# Nanobody swaps against an Actinoplanes DUF2795 protein

A tyrosine in a loop was the most distinctive residue of this binding site, lying beside helices rich in alanines and acidic side chains. The target was a DUF2795 domain-containing protein from Actinoplanes, and the sequence used may be a single domain of it. Every structure and binding effect described here was computed, not measured.

Target sequence: MNFGDMSFHGGIQNFGGQNTNTQNNYAAPGDQVRGLLTAIRDEHPDPSYADREIAAIRGEIADGTPEARGHVQSRLRQLAASAGSTRTVVEAAAAIGAIVAGHWPL

Starting nanobody: EVQLVESGGGLVQPGGSLRLSCVGSGRSFRLYEMGWYRQAPGQEPEFLARISIGGSTNYADSVKGRFTISRDLAKSTVYLQMDYLKPEDTAVYYCNAKSVARGREAWGQGTQVTVSS

Computed backbone of the complex, before any changes:
């Protein structure tokens, strides 16, 4: 039972009506990926391994080719697989994977 | 999955300051983009400030230079420092959390800020 999936707090689930005044409520995909990689670096149980993989991921992101996207996805799977029980790393890797699937090149 | 509780609202004189807090519960707080909005009676909700997962900030023009968003990841808390408050800042202030990985948004219950002589 996931109580939080549909929960409502404070009387507002969505602001009603049209969002005519402010549409820039979300960070750019590149900023999101940077933050997620930092979360992986900070929490991965193998810091040296995580540092090397993250550096490689940053290089592939800079390359920006379709092949580089595939390399990023592969490295993210490896980071998640090596995360042991560290949910933050697994979740961050999955989030990056989703972002680069929809927004490539970054 | 994240639940948000705002605090720090109250009555303040024009020119005064308040600091709002929004404490998040739930795991992986650092994986959420956090923001502040406000709504006065009879008005559309207004975006105020956002802090990205990576720490980058963005502000609405109406509050730029007066309001500052920040966070303390160890405390799972995001803040809004509000300086040089004006009667026009009177509203209910809401904290918002967005997760790209889960496609989810969460809102706090809001905290009232009243700027009046």

Residues are numbered sequentially along each chain, with no antibody numbering scheme. In the starting model, binder E33, R50 and K98 surrounded that tyrosine, target Y26. In CDR1, binder R30 formed salt bridges with target D42 and E43, while binder L31 rested on target T88, E91 and A92. CDR2 reached target G35 and L36, and CDR3 reached target Q32, A95 and I99.

Each mutant was made from and compared with the current lead, the best design up to that point. All swaps were in the binder.

## 1. S52A + V100N

S52A + V100N ranked worse than the starting design. V100 in CDR3 had rested against target Q32 and I99, while S52 in CDR2 had no consistent partner. The mutant could not be placed reliably on the target. A polar amide may have suited I99 less well than valine did, but neither swap was tested alone.

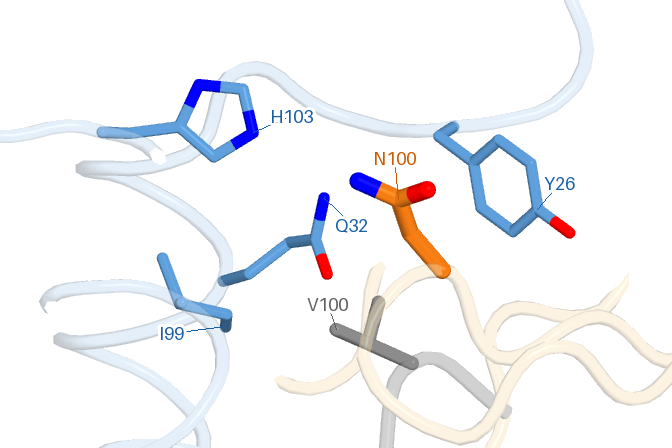
V100N is shown near target Y26, Q32 and I99, with the old side chain gray, the new one orange and target residues blue. In every panel, a dashed line is a polar contact in that particular model; the text goes by what most predictions agree on, which may be fewer bonds.

## 2. L31P + S52Y

Predicted affinity fell sharply with L31P + S52Y, and no trustworthy binding geometry emerged. Proline may have removed the leucine's packing against target T88, E91 and A92 while also constraining the CDR1 backbone. The bulky tyrosine, replacing a CDR2 serine that had no regular contact, could have contributed too.

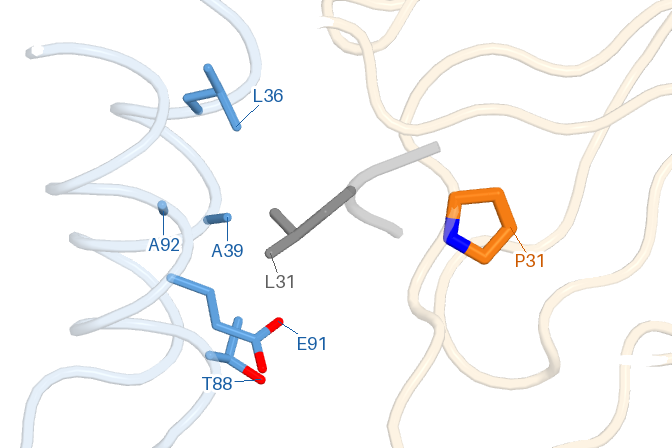
L31P is overlaid on the current lead's pose, among target L36, A39, T88, E91 and A92.

## 3. R30Q + S56N

R30Q + S56N was predicted to be very damaging. Besides pairing with target D42 and E43, R30 had lain against target A39 and T88, whereas S56 in CDR2 had no stable contact. The mutant's placement was uncertain. Neutral glutamine cannot form salt bridges, which made the lost charge a plausible, though unisolated, cause.

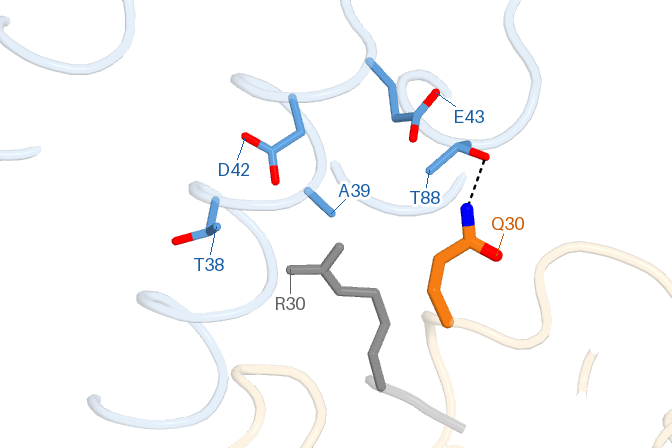
R30Q is shown with target T38, A39, D42, E43 and T88.

## 4. R104F

R104F was predicted to be tolerated, ranking about level with the current lead. This CDR3 arginine had made no lasting contact. In a shifted pose, the phenylalanine touched target Q18 and its backbone hydrogen-bonded to target Y26, while binder E33 lost its packing on Y26. Gains and losses may have cancelled, and the swap was not kept.

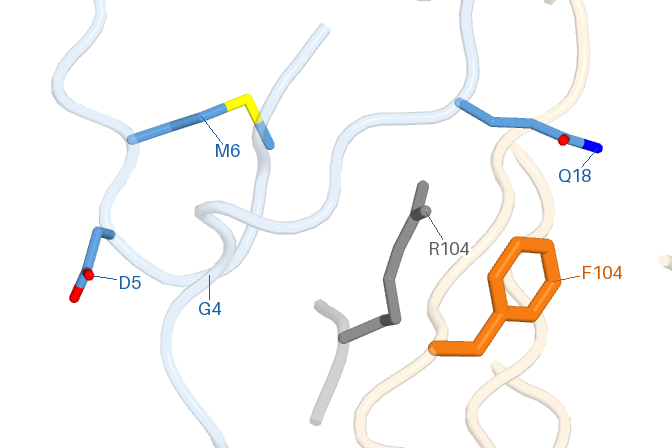
R104F appears with target G4, D5, M6 and Q18.

## 5. L31D + E33Y

The CDR1 mutant L31D + E33Y ranked far worse. E33 had lain against target Y26 and hydrogen-bonded to the backbone of target A27, and the new model was too uncertain to show what replaced these contacts. Aspartate at 31 would put a negative charge near target E91 where leucine had packed, a likely penalty, although the tyrosine's share remained unknown.

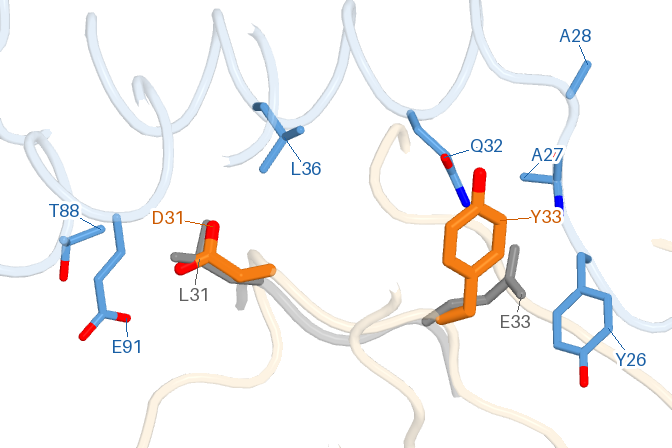
L31D + E33Y is overlaid on the current lead's pose, near target Y26, A27, L36, T88 and E91.

## 6. S28F + V100P

With S28F + V100P, predicted affinity fell. S28 in CDR1 had hydrogen-bonded to target E91, which a phenylalanine side chain cannot do. Proline might also have reshaped CDR3 where valine had met target Q32 and I99. Without a dependable model of the complex, both explanations stayed tentative.

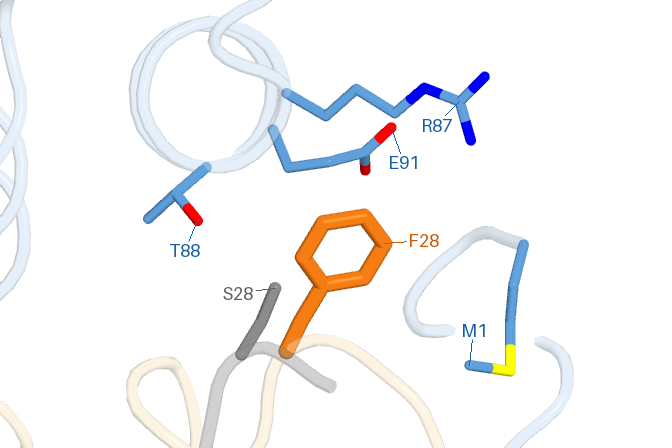
S28F is shown beside target R87, T88 and E91.

## 7. R27M + L31I

R27M + L31I was predicted to be damaging. R27 in CDR1 had pressed against target R87, so methionine should have removed a repulsion between positive charges, yet no convincing pose resulted. Isoleucine branches closer to the backbone than leucine and may have fitted target T88, E91 and A92 less well. The two effects could not be separated.

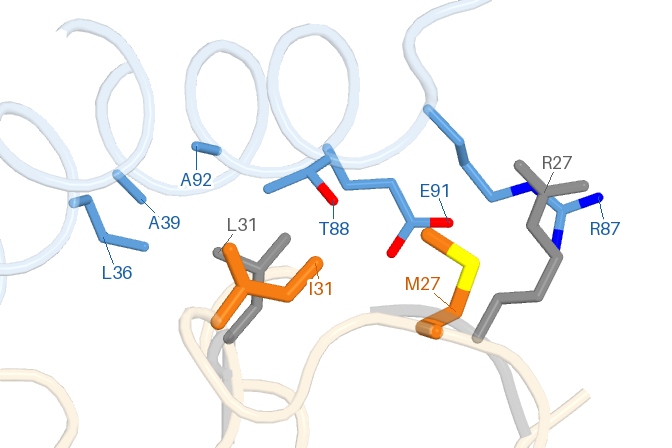
R27M + L31I is shown with target L36, R87, T88, E91 and A92.

## 8. L31H + R104W

A large drop in predicted affinity followed L31H + R104W, leaving the starting design as the current lead. The mutant's binding mode was unresolved. R104 had no regular partner and its position had already tolerated an aromatic ring, so suspicion fell mainly on the polar histidine replacing leucine against target T88, E91 and A92.

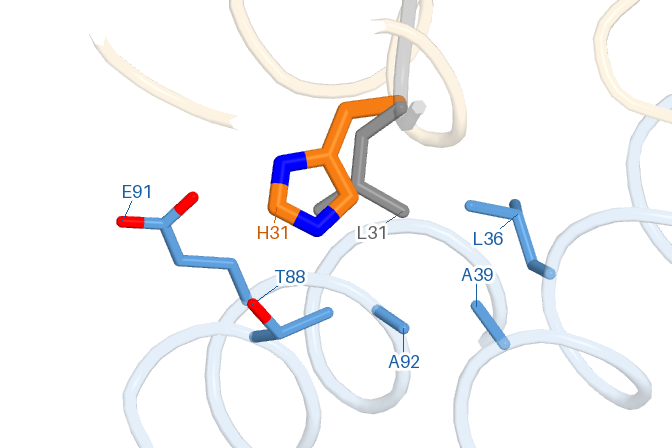
L31H is superimposed on the current lead's pose, with target L36, A39, T88, E91 and A92.

## 9. I53Q + A101L

I53Q + A101L ranked better and became the current lead. In CDR2, I53 had touched target G35 and L36, whereas glutamine lay against Q32 and G35. In CDR3, leucine extended the alanine's contact with target A95 to include A94.

The pose shifted, adding packing between binder L31 and target L36 and a hydrogen bond from binder R50 to the target Y26 backbone. Small alanines on a helix plausibly left room for a larger nonpolar partner, and glutamine may have suited the polar Q32, but the gain belonged to the pair.

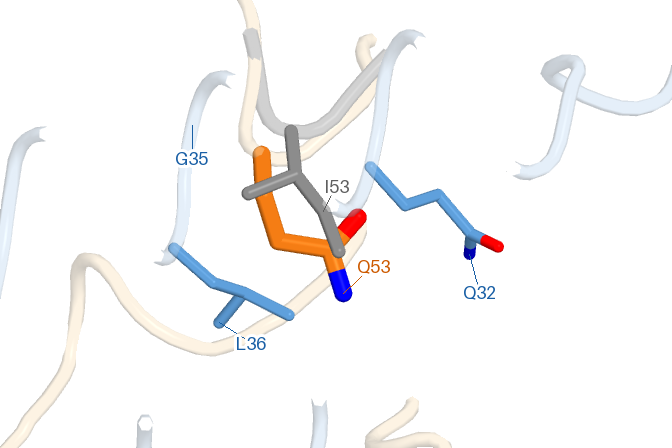
I53Q is shown with target Q32, G35 and L36.

## 10. S56R

S56R lowered predicted affinity. In the current lead, this CDR2 serine hydrogen-bonded to target D31. Arginine gave up that bond and sat near the positively charged target R34, and as the pose moved, framework F47 of the binder lost contact with target N25. The nearby acid apparently did not make up for a basic neighbour.

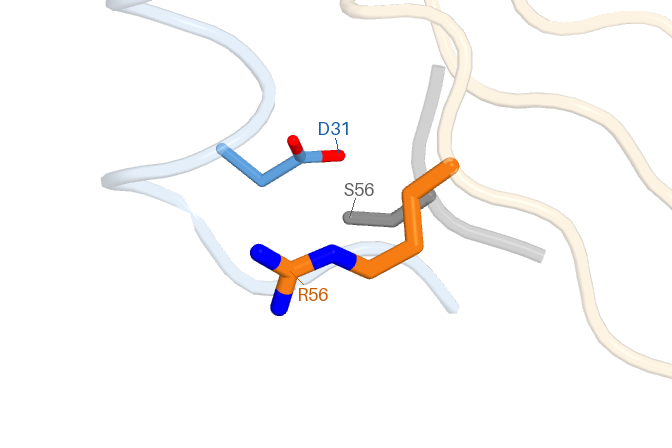
S56R is shown beside target D31.

## 11. R50S

Predicted affinity rose with R50S, which was carried forward. The CDR2 arginine had stretched along target N25, Y26 and A27, hydrogen-bonding to the backbone of N25 and Y26. Serine kept only a contact with Y26.

In the adjusted pose, binder F47 met target Y26, binder Q53 reached target L36, and binder R27 formed a salt bridge with target E91. Binder S28 lost its bond to E91, and binder L31 left target L36 and T88. A smaller residue may have let the nanobody settle more comfortably against the loop, though this mixed exchange of contacts did not clearly explain the gain.

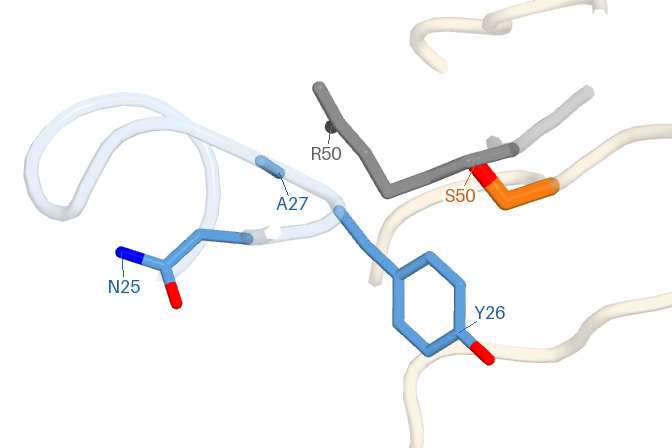
R50S appears with target N25, Y26 and A27.

## 12. G54I

G54I ranked far worse. The CDR2 glycine had only grazed target D31 and G35, while isoleucine packed against both and against target R34. The pose moved, restoring the S28 and L31 contacts lost in the previous mutant. It also broke the binder's R27 salt bridge to target E91, its S52 hydrogen bond to target D31 and its Q53 packing on target Q32. A bulky nonpolar group probably displaced CDR2 from its polar partners.

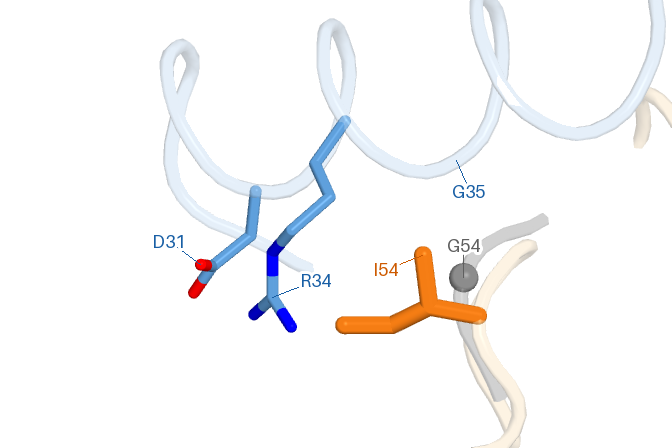
G54I is shown with target D31, R34 and G35.

## 13. S52K + G54K

S52K + G54K was predicted to be severely damaging. S52 had hydrogen-bonded to target D31, with G54 lying lightly against D31 and G35. Lysines might seem natural partners for an aspartate, but the mutant found no reliable placement. Their length may have crowded this close approach, and target R34 may have repelled them.

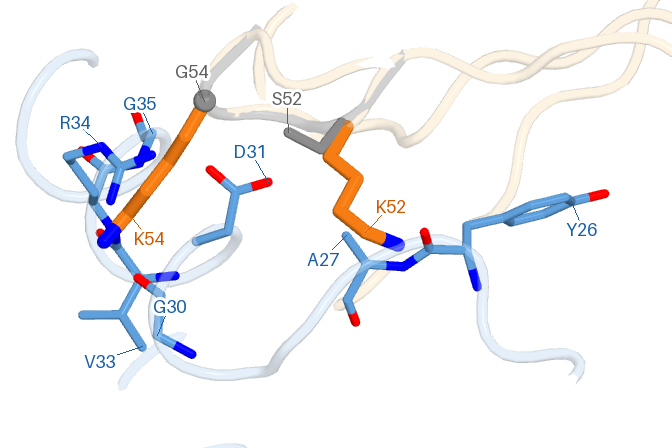
S52K + G54K is overlaid on the current lead's pose, near target Y26, D31, R34 and G35.

## 14. G54K + L101S

Predicted affinity fell steeply for G54K + L101S, and the complex could not be modelled with confidence. L101 had covered target E91, A94 and A95, a surface that a small polar serine would probably leave exposed. Lysine again added bulk where glycine had skimmed target D31 and G35, so either swap could have been responsible.

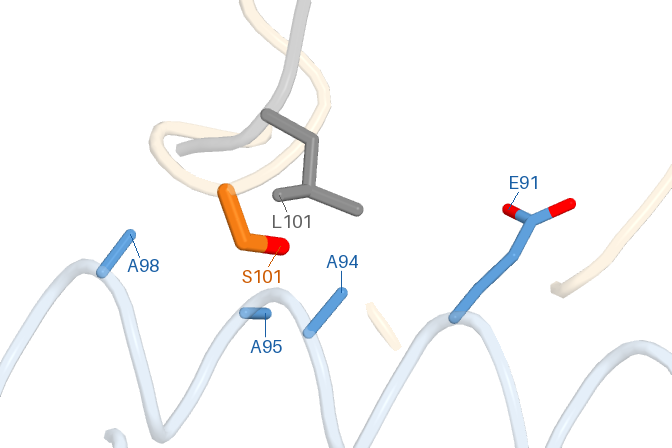
L101S is superimposed on the current lead's pose, with target E91, A94, A95 and A98.

## 15. E33F + G54S

E33F + G54S was predicted to be advantageous and became the current lead. In CDR1, glutamate had touched target Y26 and bonded to the A27 backbone, whereas phenylalanine lay across N25, Y26 and A27. In CDR2, serine turned the glycine's glancing contact with target D31 into packing and a hydrogen bond.

As the pose shifted, binder S28 regained target E91, and binder L31 regained target L36 and T88. Binder R27 lost its salt bridge, and binder F47 and S50 no longer packed against Y26. The ring may have covered the loop well, and serine seemed small enough to engage D31 without crowding, but neither was tested separately.

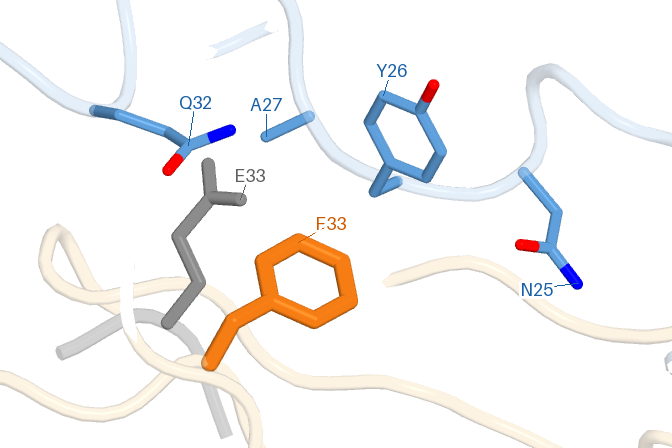
E33F is shown with target N25, Y26, A27 and Q32.

## 16. R27N + G103S

R27N + G103S left predicted affinity essentially unchanged and was not kept. Asparagine replaced the arginine's like-charge approach to target R87 with simple packing, and the pose moved. Position 103 in CDR3 made no consistent contact as either glycine or serine. Relieving the apparent repulsion thus brought no evident benefit in this pairing.

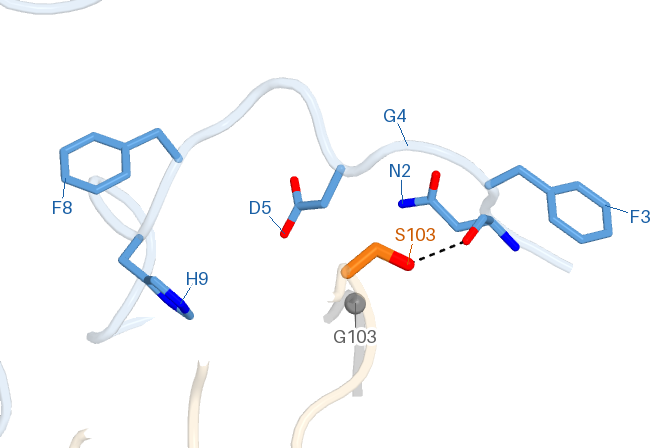
G103S appears with target N2, F3, G4, D5, F8 and H9.

## 17. R30M + S56G

R30M + S56G ranked far worse. Methionine touched target T38 and A39 but lacked the arginine's salt bridges to D42 and E43, and glycine lost the serine's bond to target D31. The shifted binder also lost the contacts of S28, L31 and F47 with target E91, T88 and N25, respectively. Both mutants that removed the charge at 30 fared badly, suggesting that it mattered, although both also changed position 56.

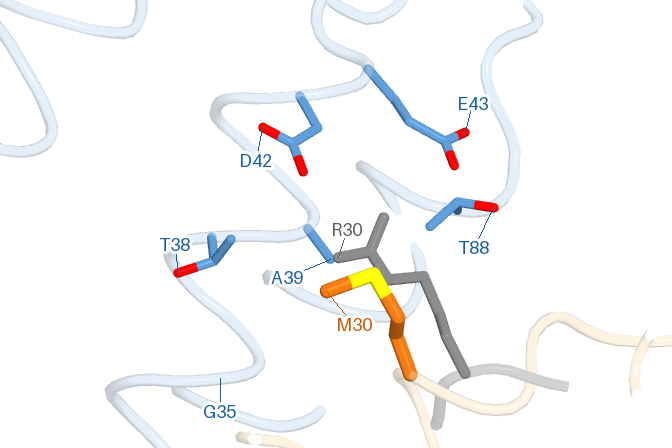
R30M is shown with target T38, A39, D42, E43 and T88.

## The final design and what the target favored

The best design came from mutant 15 and ranked far better than the start, with a confidently predicted interface. It carried E33F + R50S + I53Q + G54S + A101L.

Final sequence: EVQLVESGGGLVQPGGSLRLSCVGSGRSFRLYFMGWYRQAPGQEPEFLASISQSGSTNYADSVKGRFTISRDLAKSTVYLQMDYLKPEDTAVYYCNAKSVLRGREAWGQGTQVTVSS

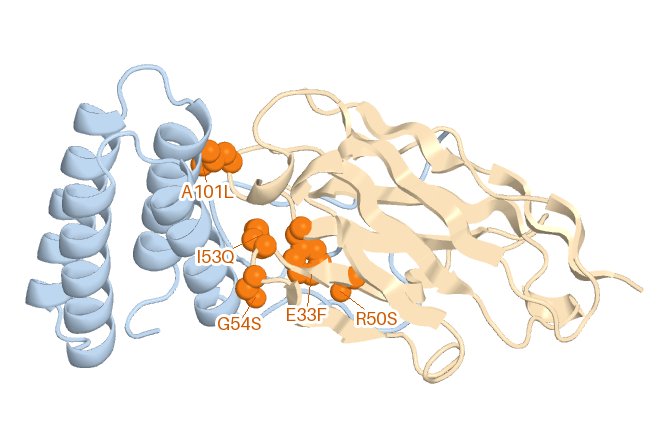
The final complex is shown with the target pale blue, the binder pale orange and the side chains that differ from the start as orange spheres.

Along the target helices, the predictions favored a positive charge at binder position 30, facing target D42 and E43, and leucine at 31, against target L36, T88, E91 and A92. Binder S28 supplied a hydroxyl for target T88 and E91, while nonpolar V100 and L101 in CDR3 covered target A94, A95 and I99. At the target Y26 loop, the favored combination was an aromatic ring at binder position 33 and a small serine at 50. Around target D31, it was short hydrogen-bonding side chains at binder positions 52, 54 and 56, with Q53 reaching target Q32.

The predictions argued against bulky or long basic residues near target D31 and R34, against neutralizing binder R30 or replacing L31, and against polar residues at 100 and 101. Single swaps supported the preferences at 50, 54 and 56, while the others rested on paired swaps and were less certain.